Target, the LexA repressor DNA-binding domain-containing protein from Clostridiaceae: MLTANQEKVLNSIKFYYRMFGDSPSIRDIGELCNIRSTNTVHKHLQILKQKGYISIENSKARAIRLLA

Starting nanobody, numbered sequentially like the target: EVQLLESGGGLVQPGGSLRLSCAASGRTGDIALIGWFRQAPGKGREFVATIVWAINRRYYGDSVKGRFTISRDNSKNTAYLQMNSLRAEDTAVYYCAAATDYSRGWGSPELYDYWGQGTQVTVSS

All structures and binding effects here are computed predictions, not laboratory measurements.

## Mutant 1

How would binding shift if the starting nanobody took on R58→A/W106→F?

Prediction: It would probably strengthen, so this becomes the parent.

In CDR3, W106 lies against target F15, R18 and M19, while the smaller phenylalanine keeps only M19. CDR2 position 58 just grazes target F20 either way. Fewer contacts do not explain a gain, and neither change can be credited alone.

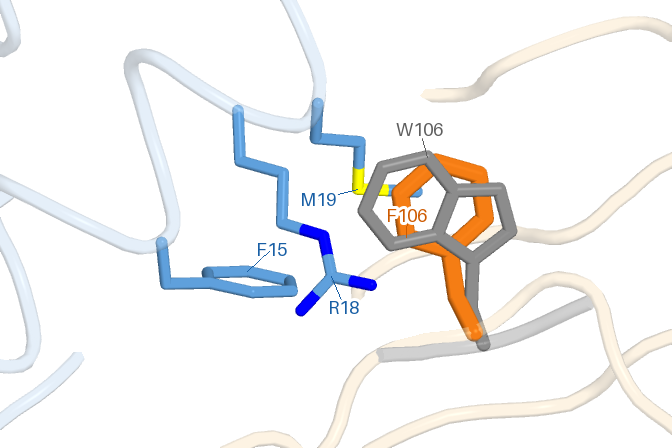
W106→F beside target F15, R18 and M19, with the old side chain gray, the new orange and target residues blue. Here and below, any dashes link polar atoms that lie close in one sampled model; the text follows the consensus of the predictions, so the two can differ.

## Mutant 2

Should I expect N56→G/R104→L to leave binding intact, or change it?

Prediction: Change it, for the better. Both changes carry forward.

CDR3's R104 only brushes target R18, whereas leucine rests against it, and binder F106 now reaches R18 too. Replacing a like charge with a hydrocarbon suited to arginine's stem plausibly helps. CDR2 position 56 makes no lasting contact before or after.

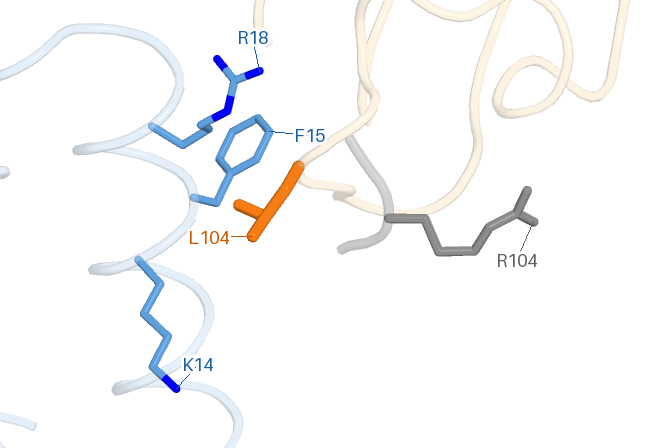
R104→L near target K14, F15 and R18, with the old binder laid onto the new pose.

## Mutant 3

Is Y59→L/F106→V affinity-enhancing, affinity-reducing or neutral?

Prediction: Affinity-reducing. The parent stays.

Leucine at CDR2 position 59 still meets target M19, but V106 keeps M19 while losing R18. Binder T50 also leaves M19, and L104 leaves R18. The smaller side chains may cover this surface less fully than the rings do.

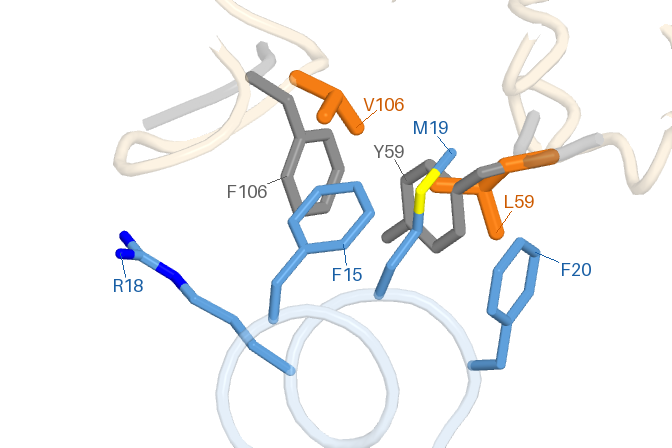
Y59→L/F106→V with target F15, R18, M19 and F20.

## Mutant 4

Is L33→P/R57→K favourable or unfavourable for binding?

Prediction: Strongly unfavourable. The parent is kept.

CDR2's R57 hydrogen-bonds to target Y16, lies against Y16 and F20, and forms a salt bridge with D22, despite the nearby positive R62. CDR1's L33 skims target F15 and M19. The mutant cannot be placed reliably, so explanations are tentative: lysine lacks arginine's flat, multi-donor tip, and proline may distort CDR1.

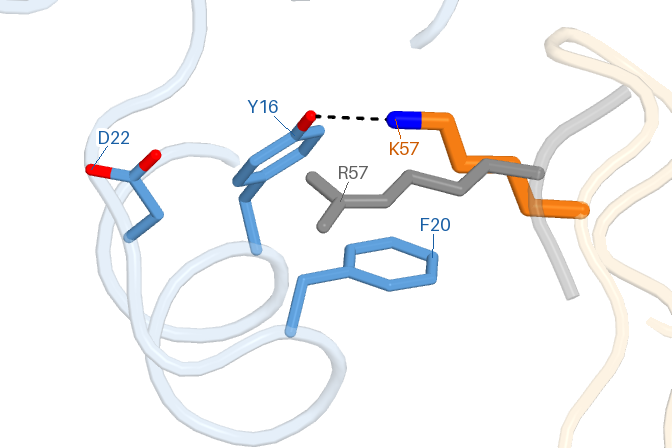
R57→K with target Y16, F20 and D22.

## Mutant 5

What would R57→S/L104→D do to binding?

Prediction: It would likely weaken, so neither change is kept.

Serine retains target F20 but gives up Y16 and D22. Aspartate, replacing a leucine that touches target R18, lies against K14 and R18 without a salt bridge. Binder Y102 and F106 gain contacts while T50, V52 and A54 lose some. Losing arginine's polar links probably contributes.

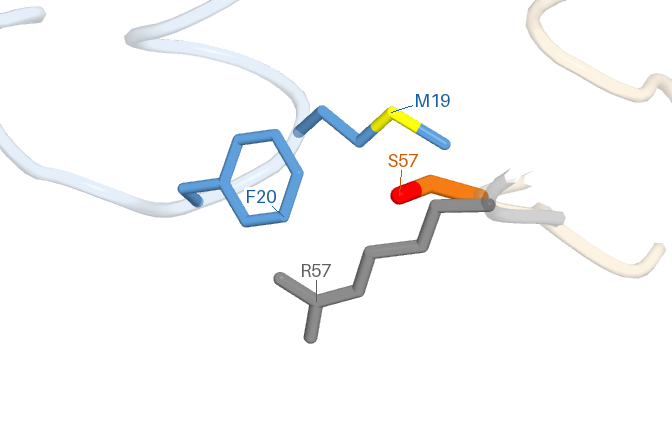
R57→S near target M19 and F20, with the old binder laid onto the new pose.

## Mutant 6

Would G105→E/G107→E preserve binding or alter it?

Prediction: Alter it, for the better. This is the new parent.

Neither CDR3 glycine holds a steady target contact. E107 forms a salt bridge with target R18, while E105 finds no partner. The charge pair is the likeliest explanation, though replacing glycines may also stiffen the loop.

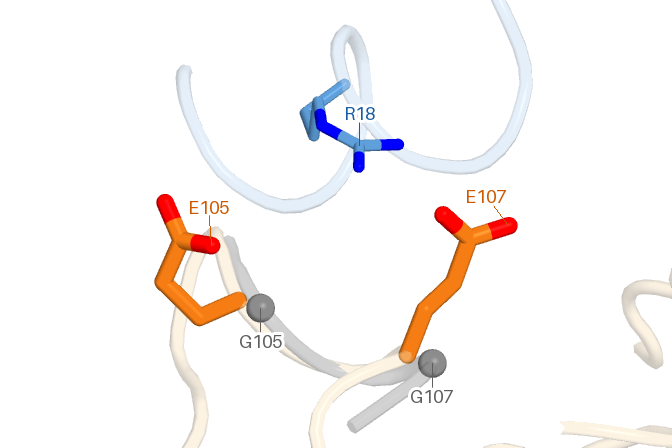
G105→E/G107→E with target R18.

## Mutant 7

How would you classify R57→I/L104→Y: affinity-enhancing, affinity-reducing or neutral?

Prediction: Sharply affinity-reducing. The parent stands.

Isoleucine touches target F20 but cannot bond to Y16 or D22. Y104 keeps target R18 but loses leucine's K14 contact and backbone hydrogen bond to R18. Binder Y59 and D101 gain hydrogen bonds to target R18 and N11, respectively, but these apparently cannot compensate.

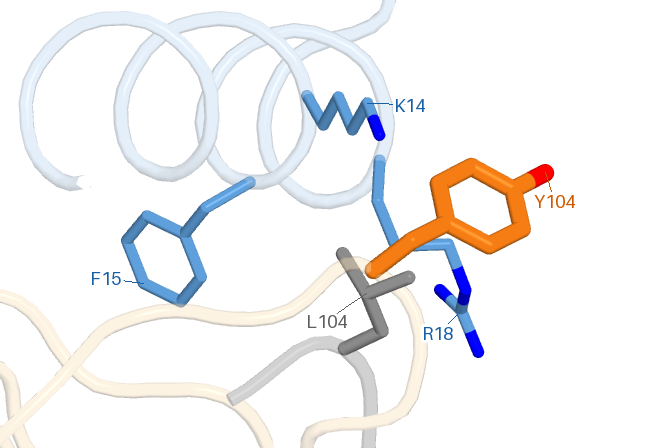
L104→Y with target K14, F15 and R18.

## Mutant 8

Does A54→K/I55→H favour or disfavour binding?

Prediction: It strongly disfavours binding and is dropped.

In CDR2, A54 touches target E31, and I55 nestles against Y16, E31 and L32. Those contacts give way to hydrogen bonds from K54 to target N34 and from H55 to D28. Exposed hydrogen bonds compete with water and may poorly repay the lost nonpolar contact.

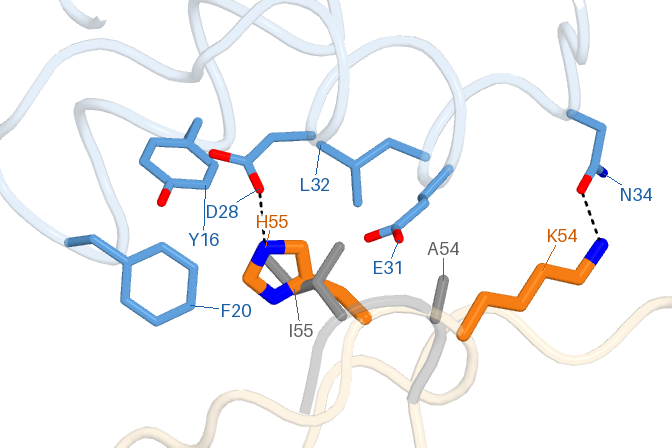
A54→K/I55→H with target Y16, D28, E31, L32 and N34.

## Mutant 9

How would binding respond to I55→Y/F106→G?

Prediction: It would likely weaken greatly. The parent remains.

No trustworthy pose emerges, so the new contacts are unknown. Tyrosine may be too bulky for isoleucine's place among target Y16, E31 and L32, and glycine removes the ring covering R18 and M19.

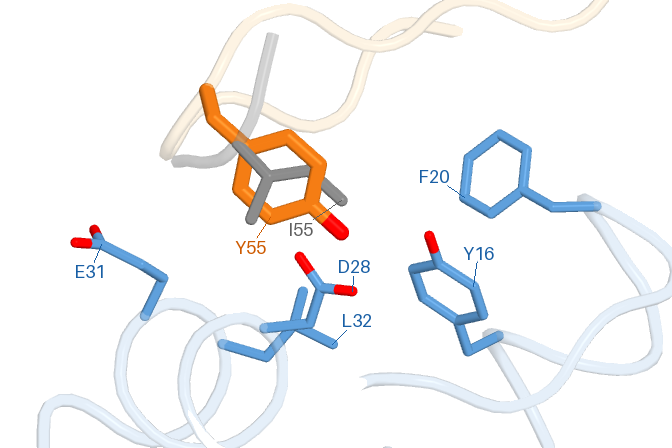
I55→Y with target Y16, E31 and L32.

## Mutant 10

Should I expect binding to stay the same with Y59→H/S103→R, or to change?

Prediction: Stay about the same, so the parent is retained.

Histidine preserves tyrosine's contact with target M19 and adds a hydrogen bond to its backbone. CDR3 position 103 only grazes target F15 either way. Binder L104 loses its K14 contact and R18 hydrogen bond, and E107 its salt bridge, so gains and losses may cancel.

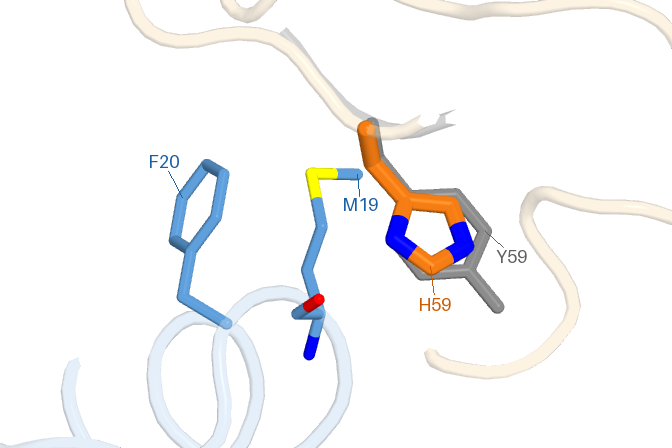
Y59→H with target M19 and F20.

## Mutant 11

Does L33→F/V52→T enhance affinity, reduce it or leave it alone?

Prediction: It reduces affinity greatly and is discarded.

F33 presses on target F15, which leucine only skims, and threonine at CDR2 position 52 keeps valine's partners, target F15, M19 and F20. The contacts do not explain the loss. Burying a hydroxyl among nonpolar groups could be costly, as could crowding by the new ring.

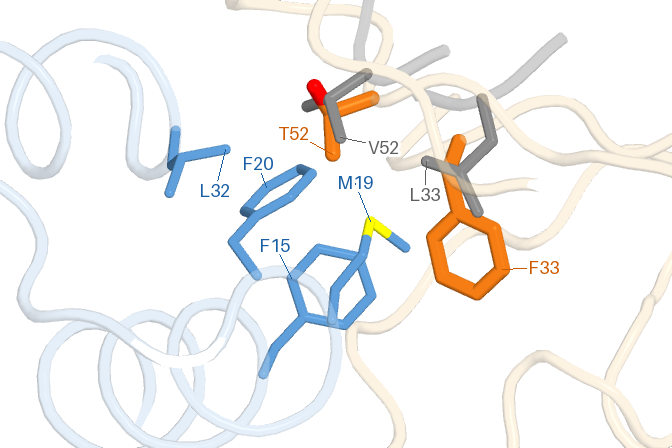
L33→F/V52→T with target F15, M19, F20 and L32.

## Mutant 12

Would V52→L/Y59→D be favourable or unfavourable for binding?

Prediction: Very unfavourable. The parent holds.

Leucine keeps valine's partners and adds target L32, while aspartate replaces tyrosine against M19. Binder T50 loses M19, L104 loses K14, and the E107 salt bridge to R18 breaks. A charge probably suits methionine poorly, and the larger leucine may displace its neighbours.

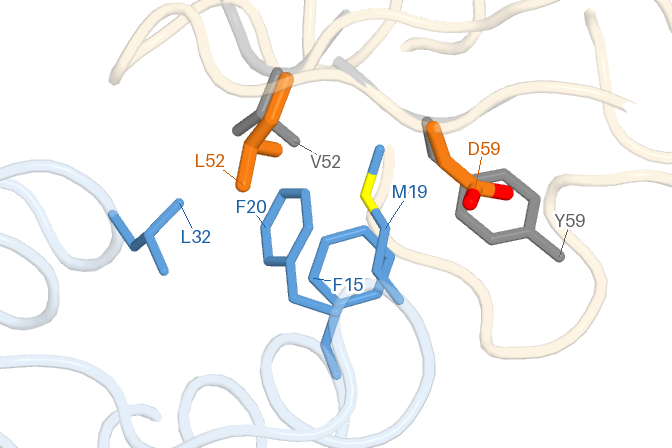
V52→L/Y59→D with target F15, M19, F20 and L32.

## Mutant 13

How would binding shift with R57→N/A58→P?

Prediction: It would probably weaken sharply, leaving the parent in place.

Asparagine keeps target F20 but, shorter and uncharged, loses the bonds to Y16 and D22. Proline, like alanine, only brushes F20 and may strain the binder's backbone.

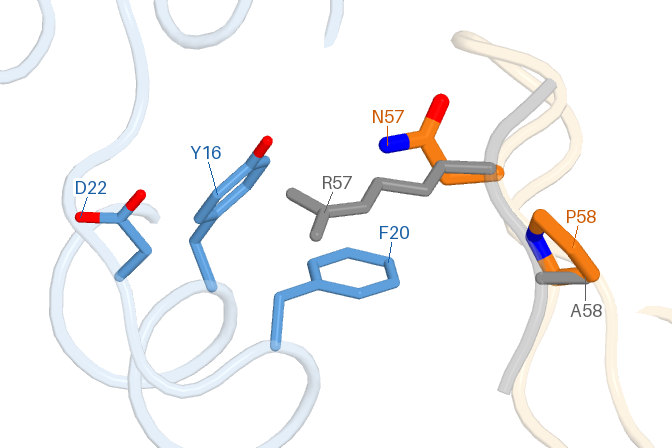
R57→N/A58→P with target Y16, F20 and D22.

## Mutant 14

Would R57→M/F106→M leave binding intact, or change it?

Prediction: Change it, much for the worse. Neither change carries forward.

The pose is too uncertain to assign contacts. Methionine cannot reproduce R57's bonds to target Y16 and D22, and may cover R18 and M19 less firmly than F106's rigid ring.

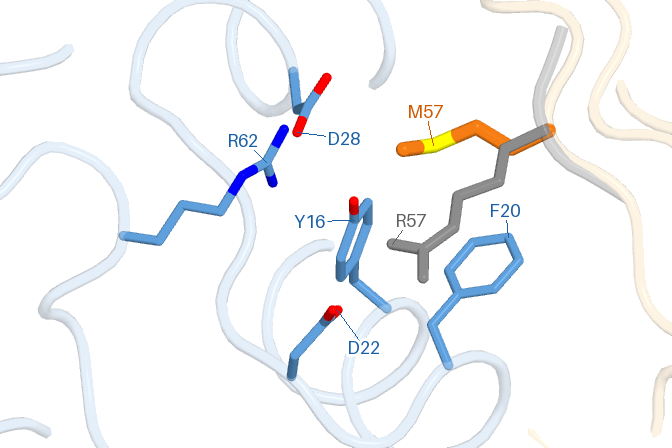
R57→M near target Y16, F20 and D22, with the mutant laid onto the parent's pose.

## Mutant 15

Is A54→R/I55→L best classed as affinity-enhancing, affinity-reducing or neutral?

Prediction: Roughly neutral, so the parent stays.

Where alanine simply touches target E31, arginine forms a salt bridge with it and hydrogen-bonds to its backbone and to N34. Leucine keeps isoleucine's partners, target Y16, E31 and L32, and adds D28. Comparison with mutant 8 suggests that keeping this aliphatic contact matters more than adding polar bonds.

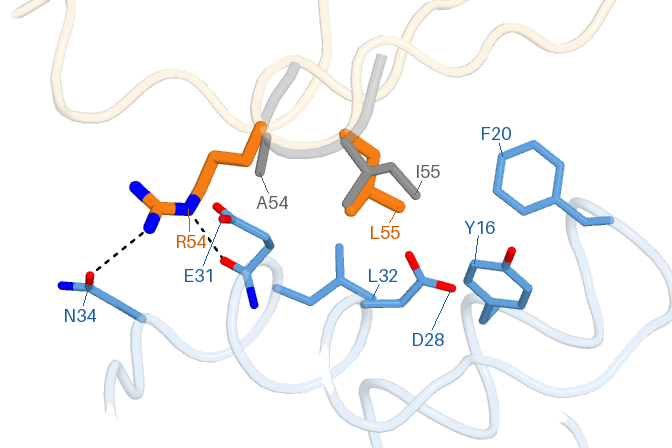
A54→R/I55→L with target Y16, D28, E31, L32 and N34.

## Mutant 16

Is A32→K/L111→A favourable or unfavourable for binding?

Prediction: Favourable. Both changes are kept.

Neither CDR1 position 32 nor CDR3 position 111 contacts the target steadily, before or after. Binder Y102 gains a hydrogen bond to the backbone of target L32, so the effect may be indirect, through loop positioning.

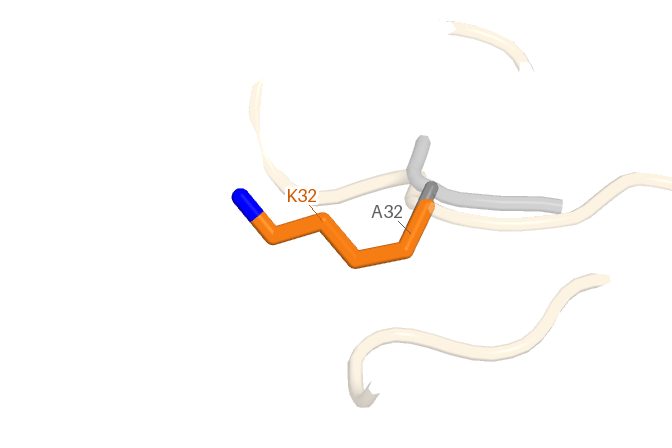
A32→K, with no target residue close enough to be drawn.

## What the target wants

Mutant 16, which accumulates the changes from mutants 1, 2 and 6, is the best design. It is predicted to bind far better than the start, with a confidently modelled interface.

Its sequence: EVQLLESGGGLVQPGGSLRLSCAASGRTGDIKLIGWFRQAPGKGREFVATIVWAIGRAYYGDSVKGRFTISRDNSKNTAYLQMNSLRAEDTAVYYCAAATDYSLEFESPEAYDYWGQGTQVTVSS

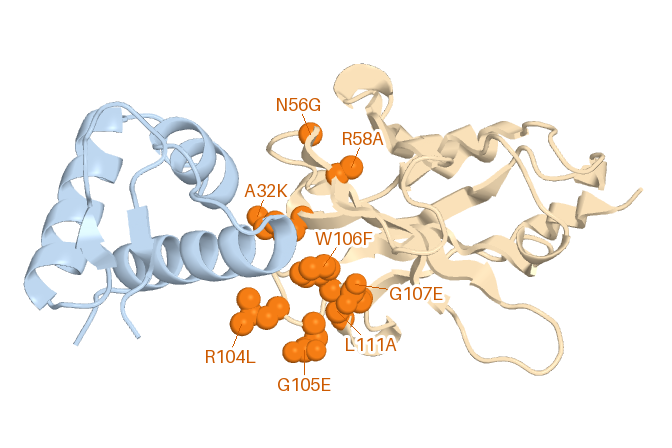
The final complex, with the target pale blue, the binder pale orange and side chains that differ from the start as orange spheres.

The predictions favour nonpolar cover for the target's helical F15, M19, F20 and L32. On the binder, that means compact valine at 52, isoleucine or leucine at 55, a ring at 59 (tyrosine, with histidine tolerated) and phenylalanine at 106, supported by L33, T50 and Y102. Around this core, they favour arginine at 57 for target Y16 and D22, and leucine at 104 with glutamate at 107 for target R18.

They disfavour replacing binder R57, since every such mutant is predicted to bind worse. Also best avoided are shrinking F106, placing a hydroxyl at 52 or an acid at 59, enlarging 52, putting a ring at 55, and introducing proline at 33 or 58. Because every change is tested in a pair, these preferences for individual positions remain inferences.